Antibody substitutions against a Ramlibacter DUF3077 domain-containing protein

Target sequence: MTQPSEGTPVTFGMLQQALDECGQATGFALAGALNTAGTDRSRLLAIAESLQTLTMEGRFPGASGHCMGGIVHGMQSFLMAGEKEEGAPLL

Starting antibody Fv: VH: QVQLVQSGAEVKKPGSSVKVSCKASGGTFSDYIYSWVRQAPGQGLEWMGGIFLKYDKTNYAQKFQGRVTITADESTSTAYMELSSLRSEDTAVYYCARDPWKPNYGNYIDVWGQGTMVTVSS VL: QSVLTQPPSVSGAPGQRVTISCTGGNSKTRKSKNLHWYQQLPGAAPKLLIYGGNQRPSGVPDRFSGSQSGTSASLAITGLQADDEADYYCQSSDVMLLITFFGGGTQLTVL

Co-folded model of the target and the binder:
Amino acid sequence: MTQPSEGTPVTFGMLQQALDECGQATGFALAGALNTAGTDRSRLLAIAESLQTLTMEGRFPGASGHCMGGIVHGMQSFLMAGEKEEGAPLL
Amino acid sequence: QVQLVQSGAEVKKPGSSVKVSCKASGGTFSDYIYSWVRQAPGQGLEWMGGIFLKYDKTNYAQKFQGRVTITADESTSTAYMELSSLRSEDTAVYYCARDPWKPNYGNYIDVWGQGTMVTVSS
Amino acid sequence: QSVLTQPPSVSGAPGQRVTISCTGGNSKTRKSKNLHWYQQLPGAAPKLLIYGGNQRPSGVPDRFSGSQSGTSASLAITGLQADDEADYYCQSSDVMLLITFFGGGTQLTVL
């Protein structure tokens, strides 16, 4: 989708989408950096699942909840892609 | 706008196979999980398996492992489910289901196909 | 056997409030899991009603609401209407393994 022109009012839906997308990129990069620093895949999964639980419990209100949802998604995307490359089950 | 259109009803004999198709419109086909869920007459929903092309991942319910094959063709935006060694107990409506893979909400189905009745009788 | 337990039936009069429970738990699964709800009208395919425990998709009236605590969820329907007479299913999943679990379903009767 093309970006809205400057001056077009931002809807709450557009803001939520932007937070989710930024969160996904951040979560993917965070998981990659942690993995490079030596955090194994089972720990990365545990971190993502803990953040998901906190997000579901409302511990990140408003905009931070949308961003954190994206971060969880991005971390799990990193893990999903790495499973195919390494062939190891996440189990 | 988003639709899942399934192939038509089939009548099959025991021991044969059935292959049901599911044509998706809207969205990028590989970004979604396509699952198959069946419902025998008067019974509940039963997940059979799903495919996620983005990550080249396919999984099946243990009950159907070895009898079901789920495939997809990105060029035609079509998912397929093939069930072999049919028995009368396989008489059911077979649904295809689209899952946007939103792990922050858990996996849920946002769009269902219309269903395909498969009748297995001698 | 279903991992998710729902009452087989519930009933209510027009205008009243009903709730449908869904209780799940495998000792090997996480304590908090989002549960989702589907409505299946007679003769129709299921339709998404609630996702993520409490999120309502566009087009679903606000008299349908979801709540969740731990591995238990509840669907509430207020202002009950004859057209709400349907089967209701809860669902959970394993996002990494792509596994989906449905409850046994609850038949709602409007008296």
């Amino acid at each position: 989708m093309t970006q809205p022109s400057e001056g077009t009012p931002v809807t709450f839906g557009m803001l939520q989408q932007a937070l989710d997308e930024c969160g996904q990129a951040t979560g993917f990069a965070l998981a990659g950096a942690l993995n490079t620093a030596g955090t194994d895949r089972s720990r990365l999964l545990a971190i993502a699942e803990s953040l998901q639980t906190l997000t579901m419990e409302g511990r990140f209100p408003g905009a931070s909840g949308h961003c954190m949802g994206g971060i969880v998604h991005g971390m799990q995307s990193f893990l999903m892609a790495g499973e195919k490359e390494e062939g190891a089950p996440l189990l | 706008q988003v639709q899942l259109v399934q192939s038509g009803a089939e009548v099959k004999k025991p021991g044969s196979s059935v292959k049901v198709s599911c044509k998706a419109s809207g969205g990028t086909f590989s970004d979604y999980i396509y699952s198959w869920v069946r419902q025998a007459p008067g019974q509940g929903l039963e997940w059979m398996g799903g495919i996620f092309l983005k990550y080249d991942k396919t999984n099946y319910a243990q009950k159907f492992q070895g009898r079901v094959t789920i495939t997809a063709d990105e060029s035609t935006s079509t998912a397929y489910m093939e069930l072999s060694s049919l028995r009368s107990e396989d008489t059911a409506v077979y649904y295809c289901a689209r899952d946007p893979w939103k792990p922050n909400y858990g996996n849920y189905i946002d769009v269902w196909g219309q269903g395909t009745m498969v009748t297995v009788s001698s | 056997q279903s991992v998710l337990t729902q009452p087989p039936s519930v009933s209510g009069a027009p205008g009243q409030r009903v709730t449908i429970s869904c209780t799940g738990g495998n000792s090997k699964t996480r304590k908090s899991k989002n549960l989702h709800w589907y409505q299946q009208l007679p003769g129709a395919a299921p339709k998404l009603l609630i996702y993520g425990g409490n999120q309502r998709p566009s087009g679903v009236p606000d008299r349908f609401s979801g709540s969740q605590s731990g591995t238990s969820a509840s669907l509430a329907i207020t202002g009950l209407q004859a057209d709400d007479e349907a089967d209701y299913y809860c669902q959970s999943s394993d996002v990494m393994l792509l596994i989906t679990f449905f409850g046994g379903g609850t038949q709602l009767t409007v008296l």

The site was a helical surface running from Glu49 and Met56 across Gly69, His73 and Gln76 to Met80, Glu83 and Lys84. Antibody residues carry H: or L: for the heavy or light chain and are numbered sequentially along each; unprefixed residues are the target's. All structures and binding outcomes here are predictions, with no measurements behind them. The starting Fv was the first lead.

1. H:Asp56His and L:Arg30Glu replaced an aspartate lying against Lys84 and an arginine salt-bridged to Glu49. Predicted affinity was essentially unchanged. Neither new residue kept a steady contact, suggesting that both original interactions were dispensable.

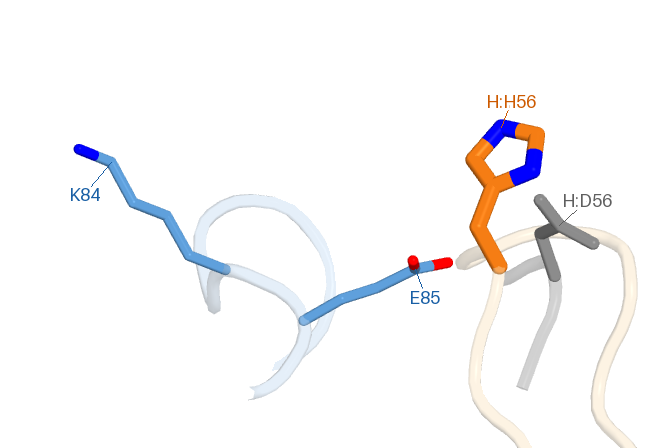
H:Asp56His near Lys84 and Glu85, with the old side chain gray, the new one orange and target residues blue. Dashes in these pictures mark polar contacts in a single prediction; a bond that most other predictions lack is treated as absent in the text.

2. H:Asp56Tyr changed the same neighbor of Lys84, while L:Ser32Leu enlarged a residue grazing Thr53, Met56 and Glu57. The predicted effect was negative. The tyrosine still met Lys84, but the leucine found no stable partner. H:Trp101 traded packing against Gln76 and Ser77 for a hydrogen bond to Ser77, and L:Arg30 lost its salt bridge, so the added bulk may have disturbed the wider fit.

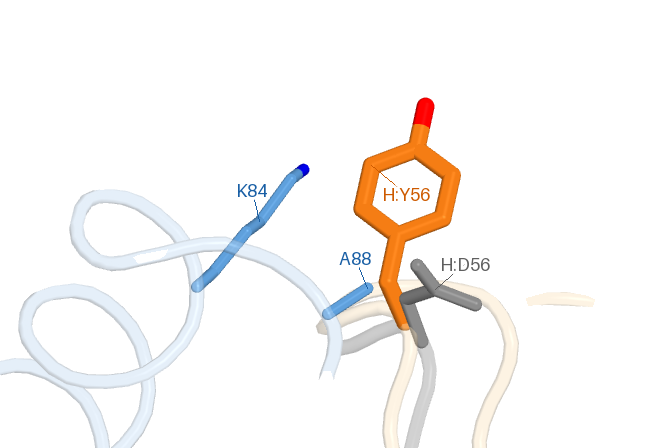
H:Asp56Tyr with Lys84 and Ala88.

3. H:Lys57Ser shortened a lysine that lay against Met80 and paired with Glu83, and L:Arg30Tyr replaced the partner of Glu49. Predicted affinity fell sharply, and the antibody could not be placed reliably. Serine has neither lysine's reach nor its charge, a plausible cause, though the tyrosine may have contributed.

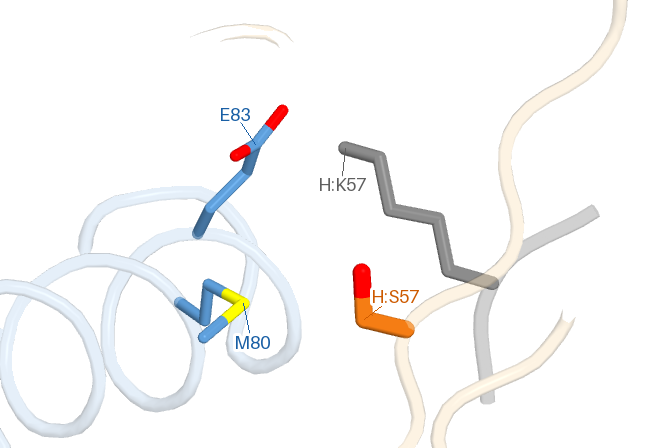
H:Lys57Ser with Met80 and Glu83.

4. H:Asn104Pro altered the CDR-H3 residue resting on Gly69, and L:Val95Ile enlarged one brushing Gln76 and Met80. This design was predicted to bind more weakly. Its binding geometry was uncertain; proline may have constrained the loop unfavorably, or isoleucine crowded the helix.

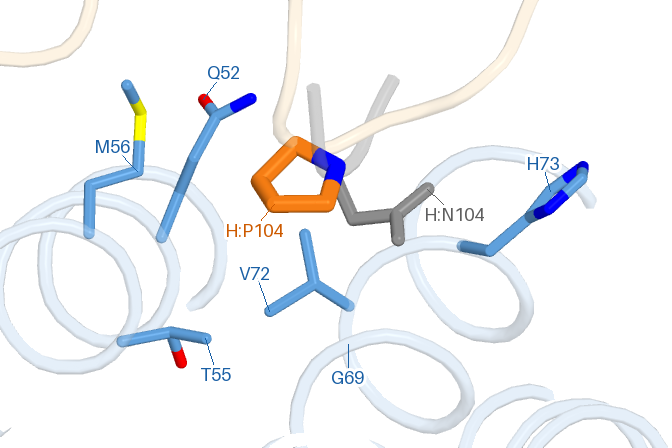
H:Asn104Pro with Gln52, Met56, Gly69, Val72 and His73.

5. H:Trp101Ser removed a ring spanning His73, Gln76, Ser77 and Met80. It came with H:Pro103His, at a proline that touched His73 and Gln76 and hydrogen-bonded through its backbone to Gln52. The predicted effect was strongly negative, and no dependable complex emerged. Together the substitutions probably stripped CDR-H3 of both a broad packing surface and some rigidity.

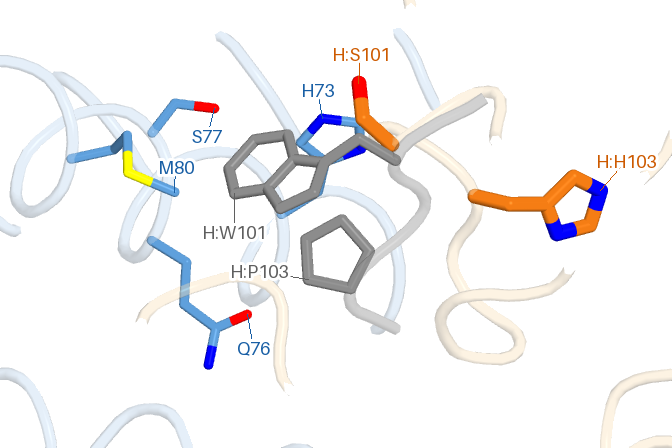
H:Trp101Ser and H:Pro103His, overlaid on the earlier pose, with His73, Gln76, Ser77 and Met80.

6. H:Tyr55Gly deleted a side chain covering Met80 and Ala81, while H:Gly106Leu added one where the loop skimmed Gln52. Predicted affinity decreased greatly, leaving the orientation unresolved. Glycine would uncover a hydrophobic patch, and leucine might not fit a turn built around glycine.

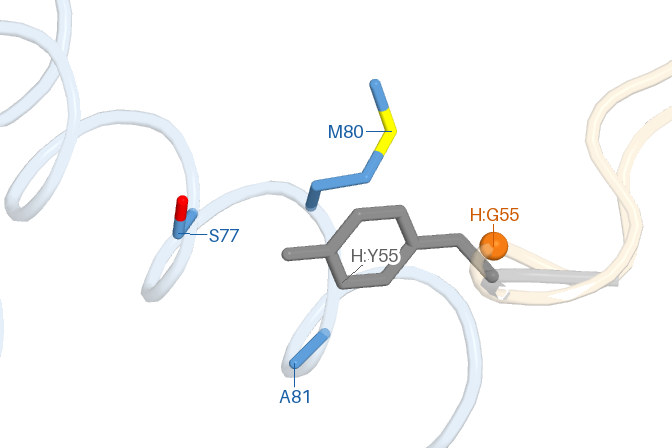
H:Tyr55Gly, overlaid on the earlier pose, with Ser77, Met80 and Ala81.

7. L:Asn34Phe changed a residue against Met56, and L:Leu98Glu one marginally touching Met80. The model predicted weaker binding and gave no trustworthy arrangement. Phenylalanine often pairs well with methionine but may have been too large here; a carboxylate beside Met80 could also have been costly.

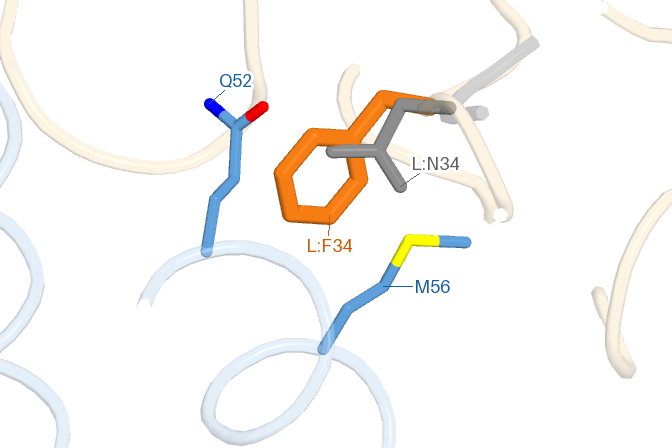
L:Asn34Phe with Gln52 and Met56.

8. H:Tyr55Ile and L:Arg30Tyr replaced the ring over Met80 and Ala81 and the arginine at Glu49. The pair was predicted to bind far more weakly, with no settled position on the target. Branched isoleucine might cover the helix poorly, but L:Tyr30 also appeared in design 3, so the cause remained ambiguous.

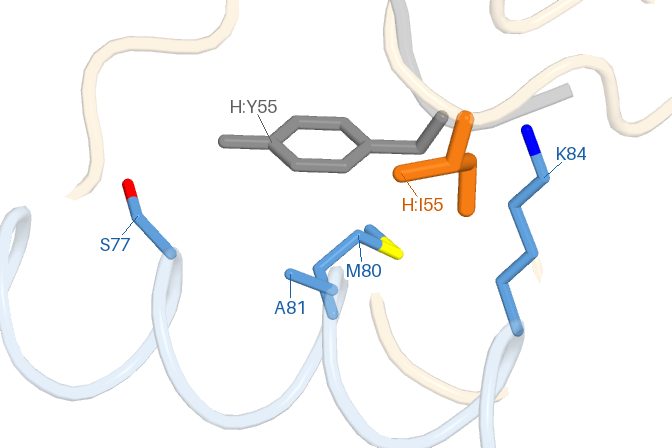
H:Tyr55Ile, overlaid on the earlier pose, with Ser77, Met80, Ala81 and Lys84.

9. H:Tyr55Gln changed that ring again, and H:Tyr105Phe removed a hydroxyl from a residue just reaching Gln52. The predicted effect was neutral. In a shifted pose, glutamine retained Met80 but not Ala81, and phenylalanine brushed Met56 and His66. H:Trp101 gained a hydrogen bond to Gln76, while H:Pro103 moved from Gln76 to Gln52 and Val72. A long side chain unbranched at its base could apparently stand in for H:Tyr55, perhaps helped by these adjustments.

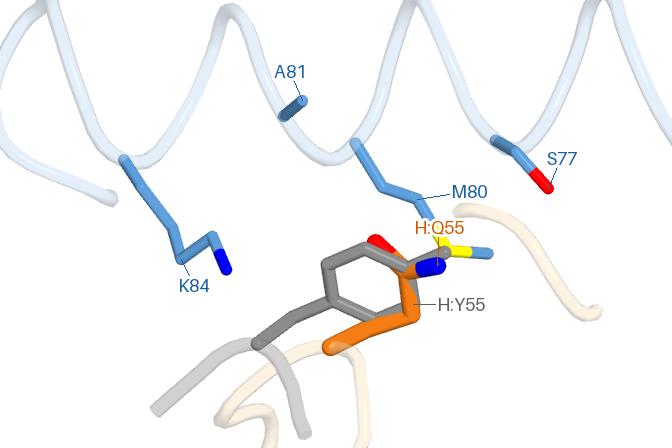
H:Tyr55Gln with Ser77, Met80, Ala81 and Lys84.

10. H:Trp101Ser, removing the ring along His73 to Met80, was combined with L:Val95Tyr at the fringe of Gln76 and Met80. Predicted affinity dropped steeply, and the docking was unreliable. The new tyrosine evidently did not replace the lost ring. Together with design 5, this implicated the tryptophan, although it was never changed alone.

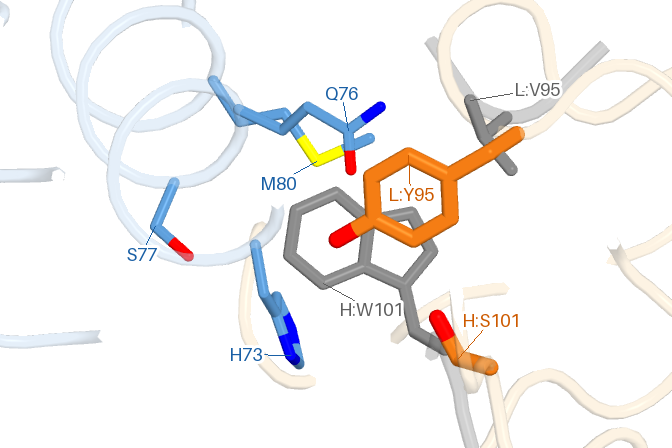
H:Trp101Ser and L:Val95Tyr with His73, Gln76, Ser77 and Met80.

11. H:Asp56Ser and L:Arg30Ala trimmed the partners of Lys84 and Glu49. Predicted binding stayed about level. Serine only grazed Lys84 and alanine made no lasting contact. As in design 1, these charges seemed to add little, perhaps because water competes for exposed charged groups.

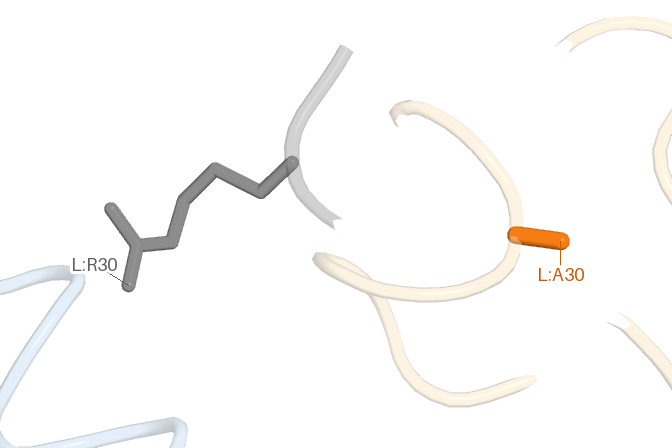
L:Arg30Ala, with the old binder overlaid on the new pose and no target residue near enough to draw.

12. L:Arg30Lys kept a positive charge at the residue paired with Glu49, and L:Leu97Lys added one where leucine had brushed Leu91. Predicted affinity increased, and this became the current lead, with both lysines carried forward. Neither held a steady target contact, so the contacts did not explain the gain. Longer-range attraction to this acidic target is one possibility.

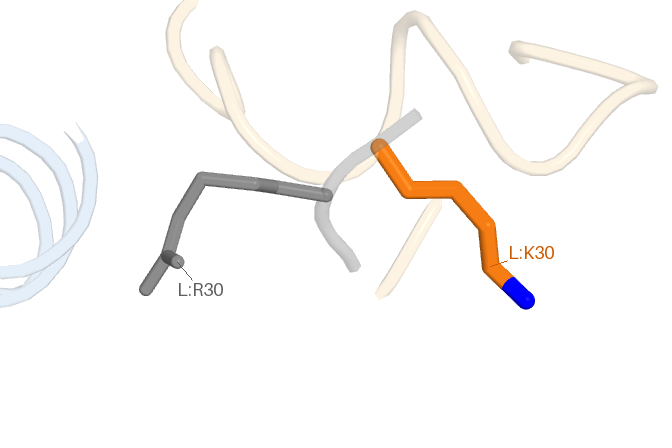
L:Arg30Lys, with the old binder overlaid on the new pose and no target residue near enough to draw.

13. H:Asn104Asp charged the residue over Gly69, and H:Tyr105Phe changed one now lightly touching Met56 and His66. Against the current lead, the predicted effect was negative. The pose shifted: aspartate stayed on Gly69, phenylalanine grazed only Met56, and H:Pro103 picked up Gln52. Since H:Phe105 had been tolerated in design 9, a poorly solvated carboxylate against the helix seemed the likelier cause.

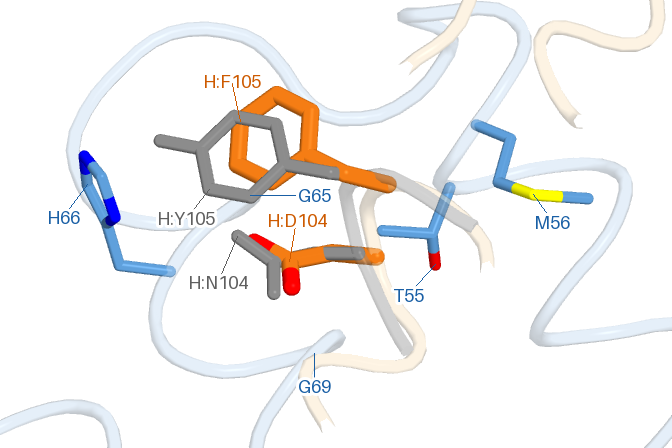
H:Asn104Asp and H:Tyr105Phe with Thr55, Met56, Gly65, His66 and Gly69.

14. H:Asp56Tyr, beside Lys84, was paired with H:Asn107Ser, at a residue in slight contact with Gln52. Much weaker binding was predicted, with no well-defined complex. Both designs containing H:Tyr56 had lost ground, unlike those with histidine or serine, hinting at limited room. The asparagine may also have supported the CDR-H3 conformation.

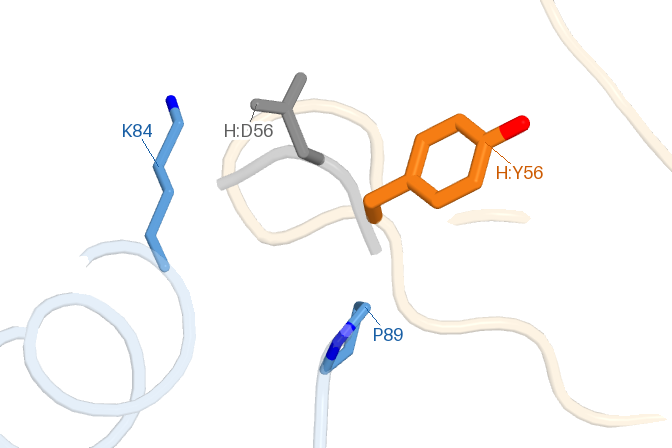
H:Asp56Tyr with Lys84 and Pro89.

15. H:Thr58Ile changed a residue with no regular target contact, and L:Asn34Pro the one against Met56. This design was predicted to bind more tightly and became the current lead, keeping both substitutions. Proline maintained the Met56 contact, while isoleucine stayed clear of the target. H:Pro103 gained Asp20, and H:Asn104 formed a hydrogen bond to the His66 backbone. A compact, nonpolar proline may suit methionine and stiffen CDR-L1, but the isoleucine could have helped indirectly.

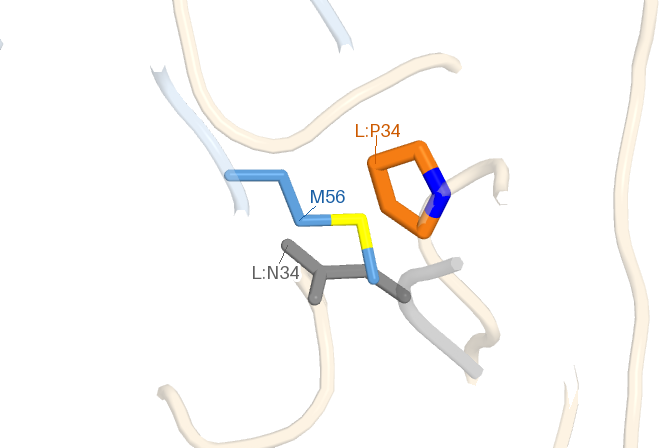
L:Asn34Pro with Met56.

16. H:Tyr108Phe altered a residue without a stable target partner, and L:Ser32Ile one skimming Thr53 and Met56. Predicted affinity hardly moved. Phenylalanine remained out of contact, but isoleucine settled against Thr53, Met56 and Glu57. Its backbone and that of L:Lys30 hydrogen-bonded to Thr53, and H:Pro103 reached Gln24. The cost of burying polar surface may have offset these additions, and neither substitution was kept.

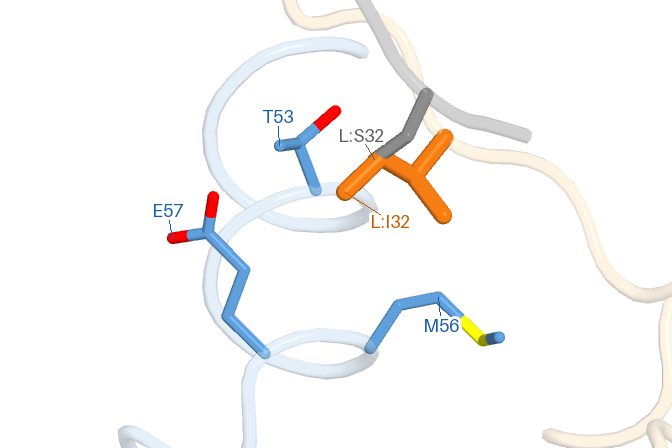
L:Ser32Ile with Thr53, Met56 and Glu57.

17. H:Lys54Tyr replaced a residue whose backbone hydrogen-bonded to Lys84, and L:Pro34Gly removed the ring against Met56. The predicted loss of affinity was large. The pose moved, tyrosine made no persistent contact and glycine scarcely reached Met56. H:Phe52 left Met80, and H:Trp101 again exchanged its Gln76 and Ser77 packing for a Ser77 hydrogen bond. New contacts from H:Pro103 to Gln76 and H:Asn104 to Val72 apparently could not compensate for loosening both flanks.

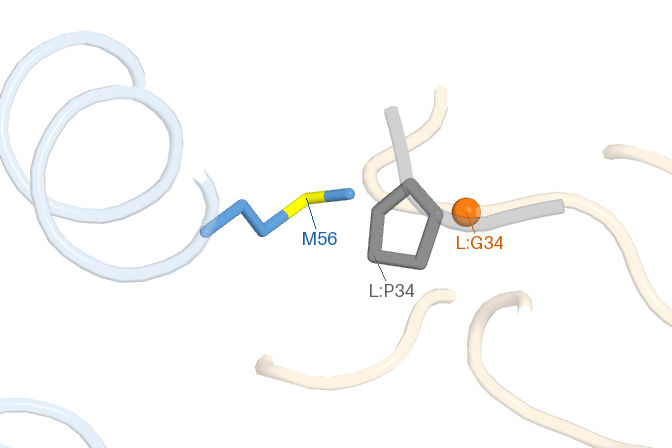
L:Pro34Gly with Met56.

Design 15 was the best overall, carrying H:Thr58Ile, L:Arg30Lys, L:Asn34Pro and L:Leu97Lys. It was predicted to bind far more tightly than the starting Fv, although confidence in its modelled interface was only moderate.

Final sequence: VH: QVQLVQSGAEVKKPGSSVKVSCKASGGTFSDYIYSWVRQAPGQGLEWMGGIFLKYDKINYAQKFQGRVTITADESTSTAYMELSSLRSEDTAVYYCARDPWKPNYGNYIDVWGQGTMVTVSS VL: QSVLTQPPSVSGAPGQRVTISCTGGNSKTKKSKPLHWYQQLPGAAPKLLIYGGNQRPSGVPDRFSGSQSGTSASLAITGLQADDEADYYCQSSDVMKLITFFGGGTQLTVL

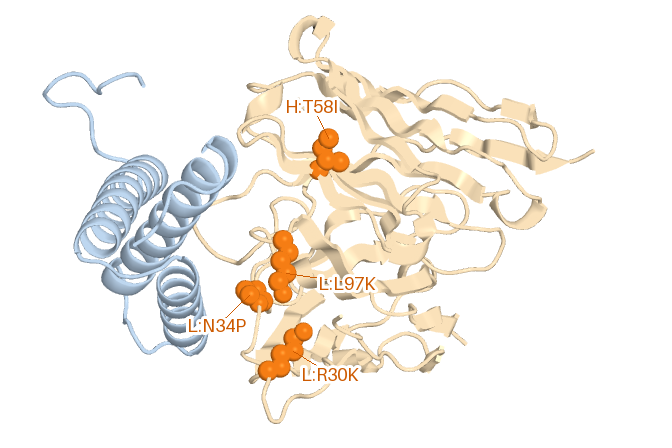
The final complex, with the target pale blue, the antibody pale orange and substituted side chains as orange spheres.

The predictions favor a binder that covers the helix from His73 to Met80 with a broad aromatic at H:101 and surrounds Met80 with H:Phe52, H:Tyr55, L:Val95 and L:Met96. Glutamine can serve at H:55, and a long cation at H:57 suits both Met80 and Glu83. Further along the site, they favor proline at H:103, a neutral amide at H:104 to meet the His66 backbone, and a compact proline at L:34 against Met56. Lysine is favored at H:54, L:30 and L:97, and isoleucine at H:58, for less evident reasons. The Glu49 salt bridge appears optional, as does an acid facing Lys84.

Because substitutions came in pairs, each preference is an inference. With that caution, the predictions argue against shrinking H:101 or H:57, glycine or isoleucine at H:55, proline or aspartate at H:104, glycine or phenylalanine at L:34, and tyrosine at H:56 or L:30. Preserving the fit around Met80 appears to matter more than adding contacts at the rim.